Designing a minibinder against a nucleotidyl transferase domain protein

The target is a polymerase nucleotidyl transferase domain-containing protein from the FCB group of bacteria, possibly represented here by a single domain. Its site spans helices, strands and loops, mixing hydrophobic side chains, charged groups and accessible backbone.

Target sequence: METREDILEFLRANRELFRKQFHIVKIGLFGSFARSEQTAQSDIDLIIELDAPDTDVYLLKNSFREFIASRFNRGVDLAREKYLRPYARDVILKEAIFV

Starting binder sequence: MSKVEELKKIMEEAEKNLGEEPSDEIINKLIKALEEVYKDNKERFKNIIKDVIEEAKKRGIDPKLSLLYAGLDILESAVVQEKKLEEEENQ

The 91-residue binder meets the site mainly through its fourth helix, which runs from target Tyr58 and Lys61, across the strand containing target Asp77 to Arg80, toward target Phe30 and Glu95. All structures and effects come from a prediction model's assessment of the interface, without experimental confirmation. Each candidate carries binder substitutions and is compared with its parent sequence, the best design so far.

1. The candidate with p.Ser66Thr, p.Leu72Phe and p.Val80Lys is a far poorer predicted binder. In helix 4, binder Val80 rests against target Phe30, Asp77 and Ala79; lysine trades that packing for a salt bridge to target Asp77, and the binder shifts position. A long, charged side chain may fit this spot badly, although the other substitutions could contribute.

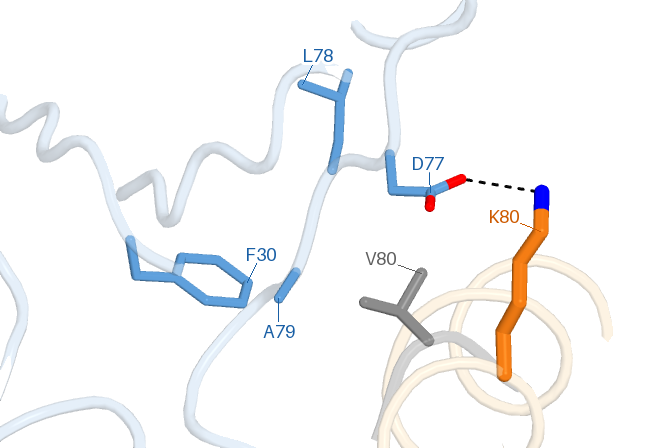
Binder p.Val80Lys beside target Phe30, Asp77 and Ala79, with the old side chain gray, the new one orange and target residues blue. Throughout, dashed lines are the polar contacts of just the one model drawn; the text follows the consensus of the predictions, so the two can differ.

2. Together, p.Glu15Ser, p.Val37Phe, p.Asp73Glu and p.Lys83Arg are disfavored by the calculation. Binder Ser15 loses the hydrogen bond to target Tyr58, and binder Phe37 the backbone hydrogen bond to target Arg85. The longer acid at binder position 73 keeps its salt bridge to target Lys61 but not to Arg80. Its broader packing may not repay these polar losses.

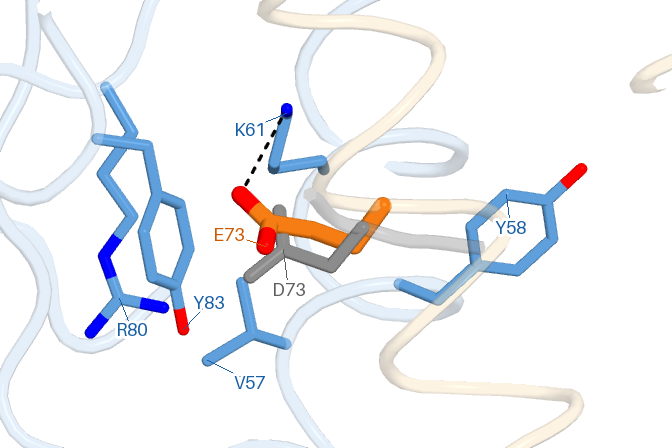
Binder p.Asp73Glu among target Tyr58, Lys61, Arg80 and Tyr83.

3. The pair p.Tyr69Arg and p.Glu76Gln is predicted to be harmless but no improvement, so the parent sequence stays. Binder residue 69 moves from target Thr55 and Leu59 to Tyr58. Neutral binder Gln76 replaces salt bridges to target Lys61 and Arg65 with a hydrogen bond to Lys61. A new salt bridge between binder Arg59 and target Asp56 may compensate.

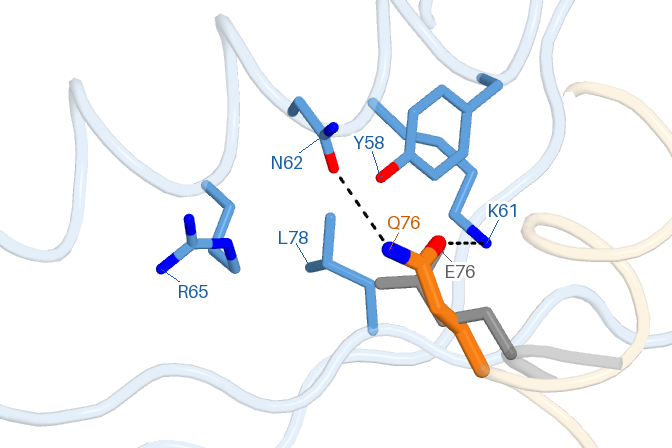
Binder p.Glu76Gln with target Tyr58, Lys61 and Arg65.

4. Combining p.Glu15Thr, p.Arg44Val, p.Ser66Asn and p.Leu85Gln leaves predicted binding about level, and none is kept. In helix 3, binder Val44 cannot reproduce arginine's hydrogen bonds to the backbone of target Lys82 and Leu84. Contacts with target Tyr58, Tyr87 and Ala88 also fade, while binder Asn66 gains a hydrogen bond to target Asp54. The losses may be minor or offset.

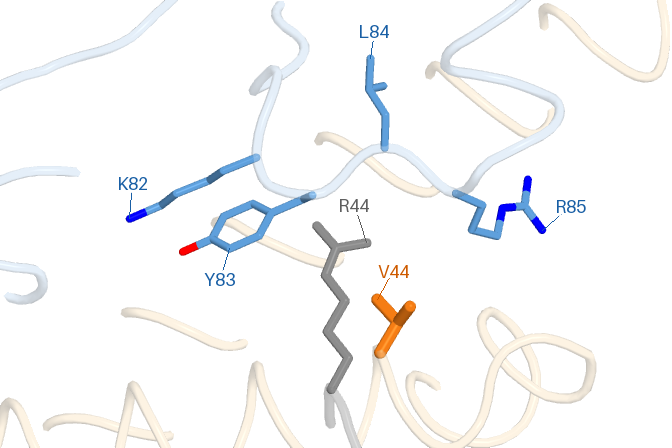
Binder p.Arg44Val near target Lys82, Tyr83 and Leu84.

5. With p.Ile74Val, p.Val80Thr and p.Lys84Tyr, the candidate is superior by the score and becomes the parent sequence. Binder Tyr84 removes a positive charge near target Arg35, lies against target Phe30, Gly31, Val91 and Ile92, and hydrogen-bonds to target Glu95 in place of a salt bridge. Binder Thr80, similar in shape to valine, adds a hydrogen bond to the backbone of target Leu78. Binder Val74 still touches target Tyr83. Both new hydroxyl-bearing residues plausibly help, but their effects cannot be separated.

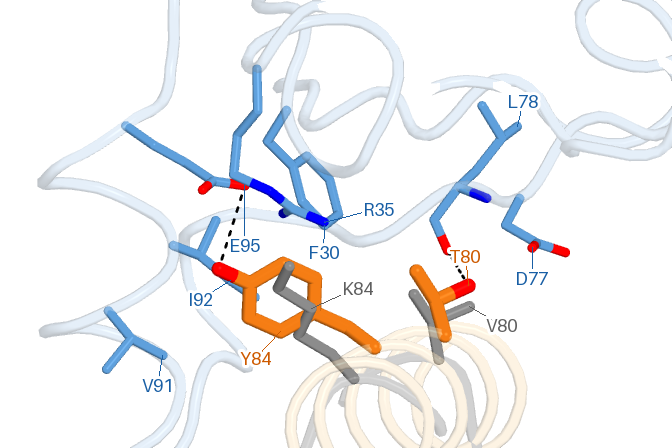
Binder p.Lys84Tyr and p.Val80Thr with target Phe30, Arg35, Leu78 and Glu95.

6. The substitutions p.Glu88Leu and p.Glu89Ala are computed to be favorable and are carried forward. Near the end of helix 4, binder Glu88 pairs with target Arg35 but also sits near the like charge of target Glu95. Leucine only grazes the target, and binder position 89 has no stable contact in either form. Reduced repulsion, or a new hydrogen bond from binder Gln91 to target Glu37, may explain the gain.

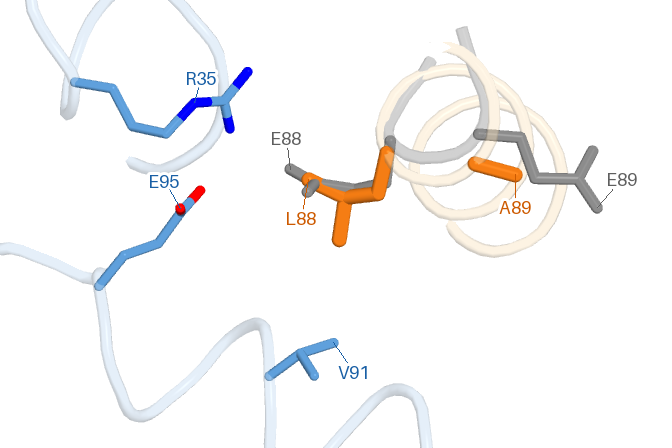
Binder p.Glu88Leu and p.Glu89Ala with target Arg35, Val91 and Glu95.

7. Introducing p.Glu6Lys, p.Asn41Asp, p.Val52Ile and p.Ser77Thr gives a better predicted binder, which becomes the parent sequence. Binder Thr77 keeps serine's hydrogen bond to the backbone of target Arg80 and, with an extra methyl group, extends its packing from target Ala79 to Tyr83 and Leu84. This is a plausible source of the gain. The other substituted residues make no lasting target contact, though they could act indirectly.

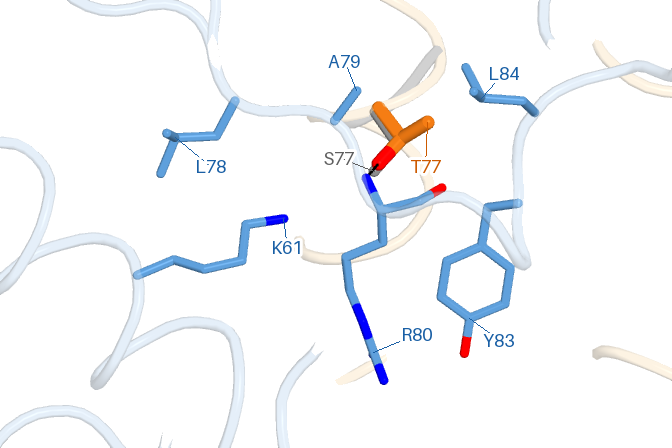
Binder p.Ser77Thr among target Ala79, Arg80, Tyr83 and Leu84.

8. The calculation is essentially indifferent to p.Tyr69Phe with p.Ala70Ser, and neither is adopted. Binder Phe69 retains contact with target Leu59 and adds Thr55, while binder position 70 stays at the fringe of the interface. The tyrosine hydroxyl appears dispensable.

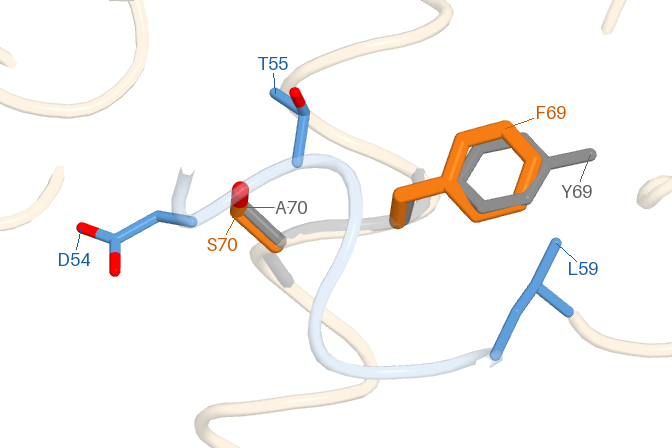
Binder p.Tyr69Phe and p.Ala70Ser near target Asp54, Thr55 and Leu59.

9. A candidate bearing p.Glu55Asp, p.Tyr69Arg, p.Glu76Gln and p.Leu85Asn is inferior by the score. The shorter binder Asp55 loses hydrogen bonds to the backbone of target Asp54 and Thr55 while remaining near that aspartate's charge. Binder Asn85 gives up packing against target Tyr87 and Ala88, and binder Gln76 again forfeits its salt bridges. Since the substitutions at 69 and 76 are tolerated in candidate 3, suspicion falls on the others, although the parent sequence differs.

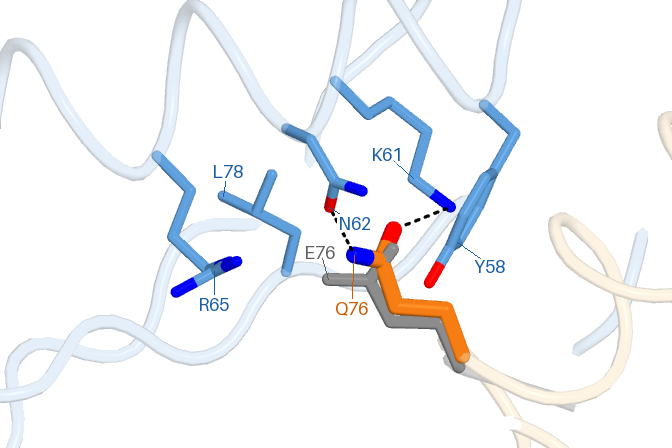
Binder p.Glu76Gln with target Lys61, Asn62 and Arg65.

10. The set p.Arg44Tyr, p.Thr77Asp, p.Thr80Ile and p.Tyr84Lys is predicted to be very harmful. Binder Asp77 gains a salt bridge to target Lys61 but leaves target Tyr83 and Leu84. Binder Ile80 lacks a hydroxyl for the backbone of target Leu78, and binder Lys84 sheds most of the ring's packing while returning positive charge near target Arg35. New salt bridges apparently cannot replace the close fit.

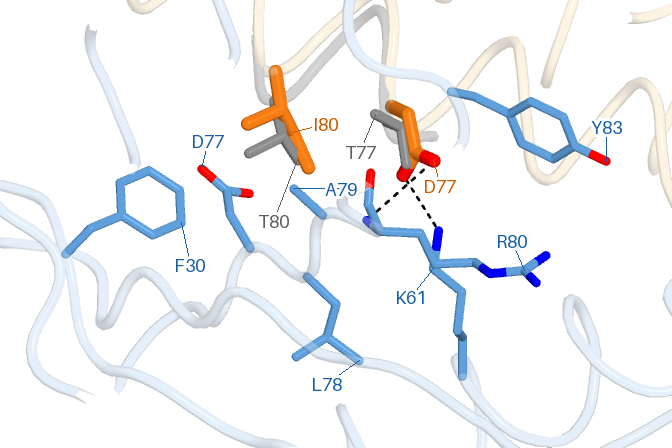
Binder p.Thr77Asp and p.Thr80Ile with target Phe30, Lys61, Leu78 and Arg80.

11. Making p.Tyr38Ala and p.Lys83Ala is computed to be unfavorable. The hydrogen bond from binder Tyr38, in helix 2, to the backbone of target Tyr83 disappears, as do the salt bridges from binder Lys83 to target Asp43 and Asp77. Alanine is too short and nonpolar to fill either role, and either loss could matter.

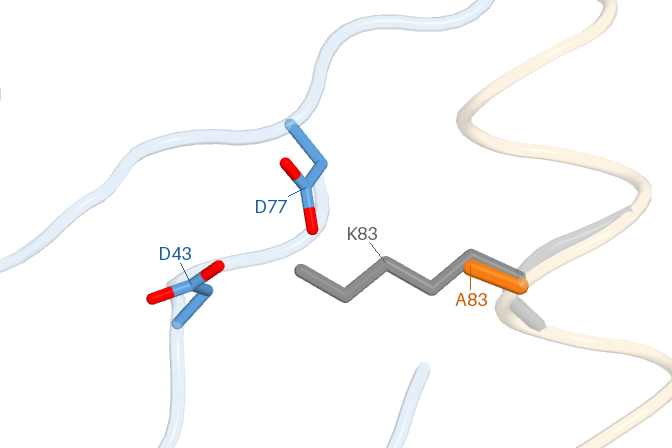
Binder p.Lys83Ala beside target Asp43 and Asp77.

12. With p.Arg44Val, p.Arg59Phe and p.Leu85Met, predicted binding hardly changes, and the parent sequence stands. Binder Met85 preserves hydrophobic contact with target Tyr87 and Ala88. Binder Val44 exchanges hydrogen bonds for packing against target Pro86, and binder Phe59 loses hold of target Pro53, Thr55 and Asp56. Neither arginine seems essential.

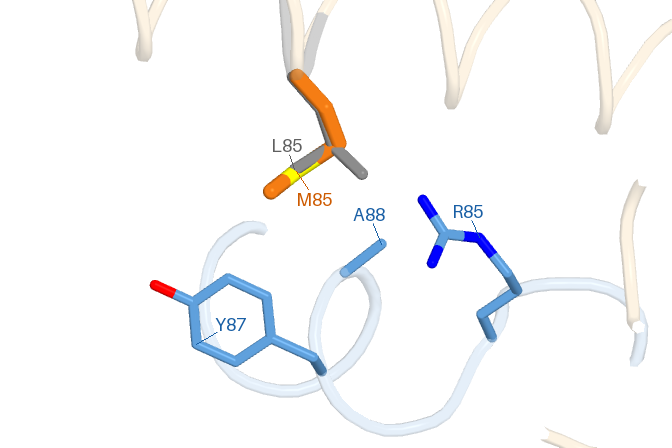
Binder p.Leu85Met with target Arg85, Tyr87 and Ala88.

13. The substitutions p.Tyr69Val and p.Glu76Asp are roughly neutral by the score and are not retained. Binder Asp76, though shorter, still forms salt bridges with target Lys61 and Arg65, whose flexible side chains may accommodate it. Binder Val69 touches target Thr55 instead of Leu59.

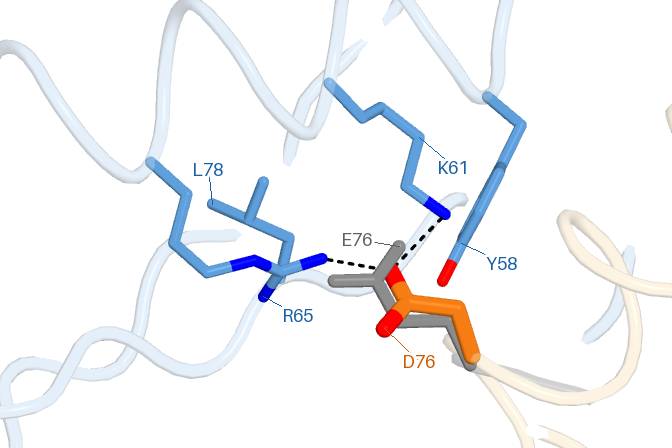
Binder p.Glu76Asp near target Tyr58, Lys61 and Arg65.

14. Together, p.Tyr38Phe, p.Thr77Asp, p.Thr80Lys and p.Tyr84Lys are strongly disfavored by the calculation. Binder Phe38 and Lys80 lose hydrogen bonds to the target backbone, and the lysine approaches the like charge of target Arg65. Binder Lys84 pairs with target Asp45 but retains packing only against target Phe30. With binder Asp77 also packing less, the result again suggests that charges serve this stretch poorly.

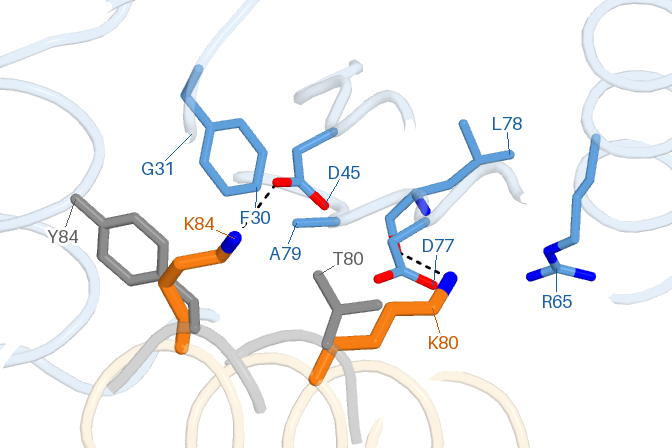
Binder p.Tyr84Lys and p.Thr80Lys with target Phe30, Asp45, Arg65 and Asp77.

15. The candidate with p.Arg44His, p.Ser66Ala, p.Ala70Leu and p.Leu72Arg is a poorer predicted binder. Binder Arg72 adds a hydrogen bond to target Tyr58, but binder Met11 and Glu15 stop packing against that ring. Binder His44 keeps the bond to the backbone of target Leu84 but not Lys82. Because valine is tolerated at binder position 44, disturbance around target Tyr58 or added bulk at binder position 70 seems a likelier cause.

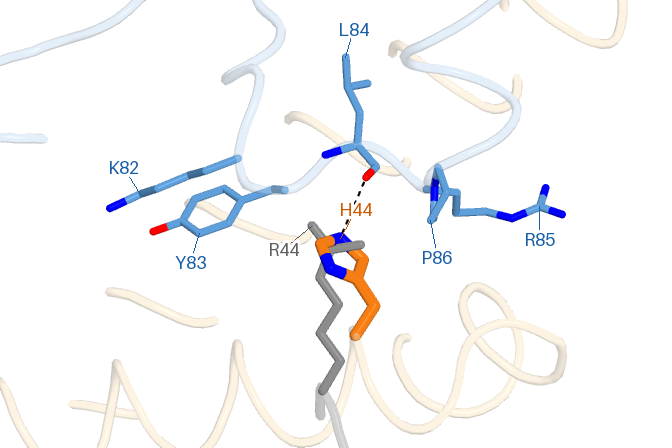
Binder p.Arg44His beside target Lys82, Leu84 and Pro86.

16. Combining p.Ile48Val, p.Arg59Val, p.Leu72Thr and p.Leu88Tyr is predicted to be harmful. Binder Val59 loses arginine's contacts, but so does phenylalanine in candidate 12 without evident cost. Binder Val48 and Thr72 keep their partners, and binder Tyr88 reaches target Val91. Binder Met11 and Glu76 no longer pack against target Tyr58, which may matter, but the contacts give no clear explanation.

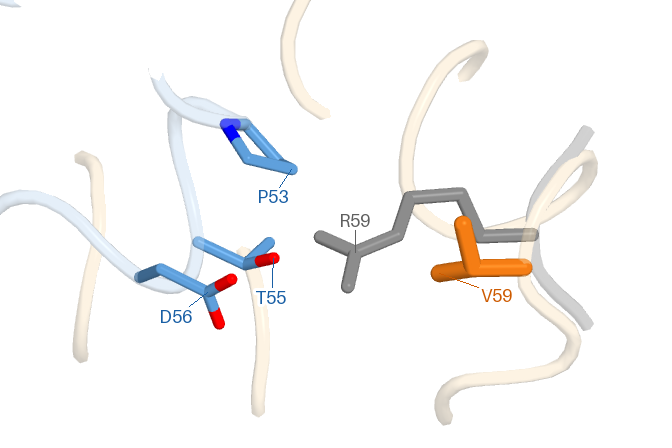
Binder p.Arg59Val near target Pro53, Thr55 and Asp56.

17. With p.Met11Lys, p.Tyr38Leu, p.Thr80Val and p.Tyr84Lys, the candidate is far inferior by the score. Restoring the starting residues at binder positions 80 and 84 removes the bond to target Leu78 and the aromatic packing. Binder Leu38 disengages, while binder Lys11 swaps packing for a hydrogen bond to target Tyr58. The reversions probably contribute, consistent with candidate 5.

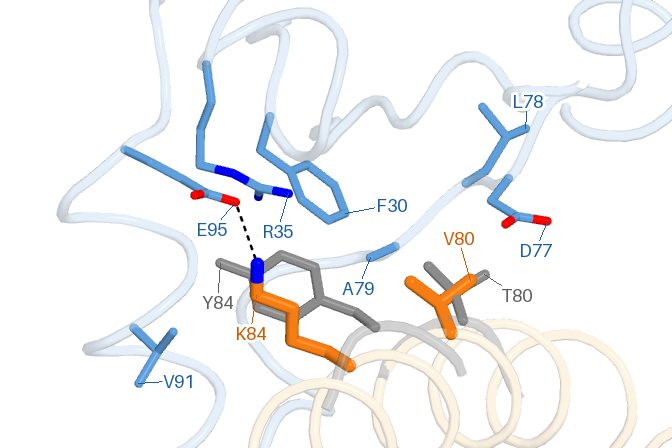
Binder p.Tyr84Lys and p.Thr80Val with target Phe30, Arg35, Leu78 and Glu95.

18. The set p.Thr80Asp, p.Gln81Tyr and p.Leu85Tyr is computed to be highly unfavorable. Binder Asp80 places negative charge beside target Asp77 and loses the bond to target Leu78. Binder Tyr81 lacks glutamine's bond to the backbone of target Arg85, and binder Tyr85 finds no stable partner. Repulsion and poorly accommodated rings are both plausible causes.

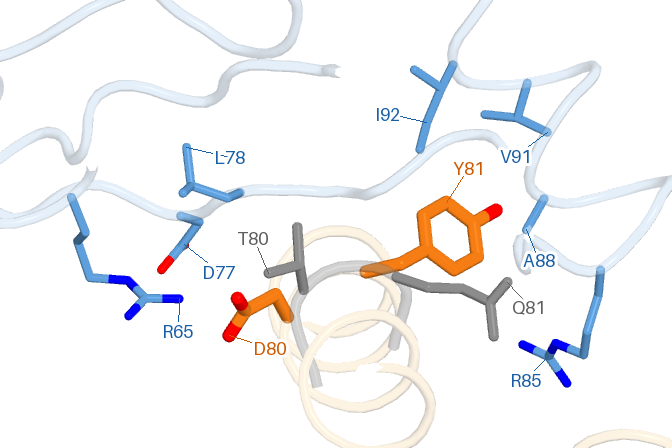
Binder p.Gln81Tyr and p.Thr80Asp with target Asp77, Leu78, Arg85 and Ala88.

19. Introducing p.Ser66Leu, p.Ala70Leu and p.Leu85Ile yields a poorer predicted binder. Binder Ile85 retains contact with target Tyr87 and Ala88. Binder Leu70 now presses against target Asp54, while binder Glu55 loses its hydrogen bond to that residue's backbone. The larger side chains may displace helix 3, though the contacts do not establish this.

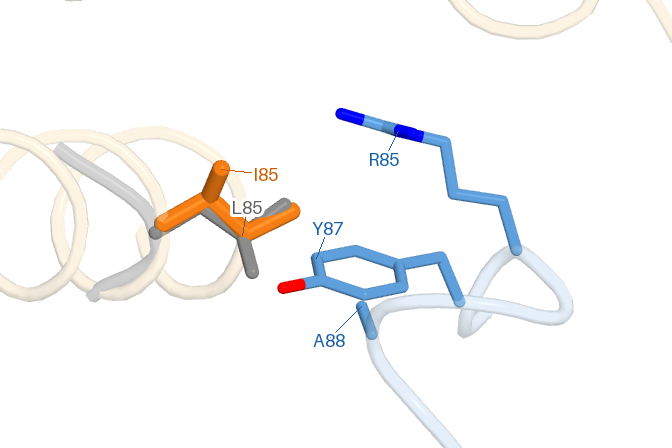
Binder p.Leu85Ile with target Arg85, Tyr87 and Ala88.

The best design overall is candidate 7, a far better predicted binder than the start. It carries p.Glu6Lys, p.Asn41Asp, p.Val52Ile, p.Ile74Val, p.Ser77Thr, p.Val80Thr, p.Lys84Tyr, p.Glu88Leu and p.Glu89Ala, and its interface is modelled with confidence.

Final binder sequence: MSKVEKLKKIMEEAEKNLGEEPSDEIINKLIKALEEVYKDDKERFKNIIKDIIEEAKKRGIDPKLSLLYAGLDVLETAVTQEKYLEELANQ

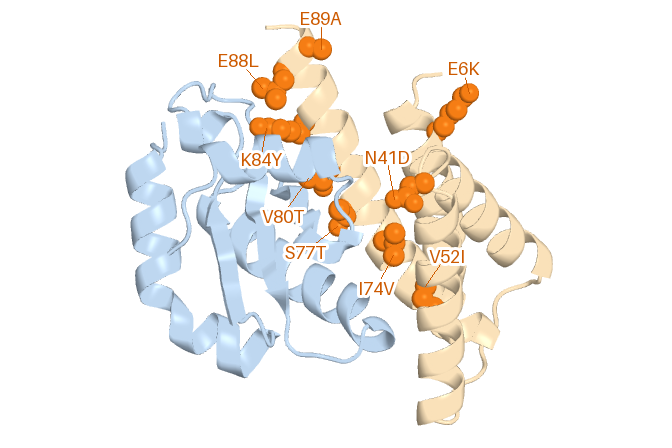
The final complex, with the target pale blue, the binder pale orange and side chains that differ from the start as orange spheres.

The predictions favor a fourth helix that combines close packing with hydrogen bonds to the target backbone, although grouped substitutions leave individual roles inferred. At its center, they favor small, uncharged threonines at binder positions 77 and 80, glutamine at 81, and tyrosine at 84 to cover target Phe30, Val91 and Ile92. Complementary charges flank this core: binder Asp73 meets target Lys61 and Arg80, and binder Lys83 meets target Asp43 and Asp77. The favored design also keeps binder Leu72 against target Tyr58, binder Tyr38 bonded to the target backbone, and uncharged residues at binder positions 88 and 89.

Binder positions 44, 59, 69 and 76 appear more permissive, and 85 accepts methionine in place of leucine. The calculation disfavors candidates that put charges at binder positions 77, 80 or 84, even where a salt bridge forms, as well as those that place leucine at 70 or replace binder Tyr38 or Leu72.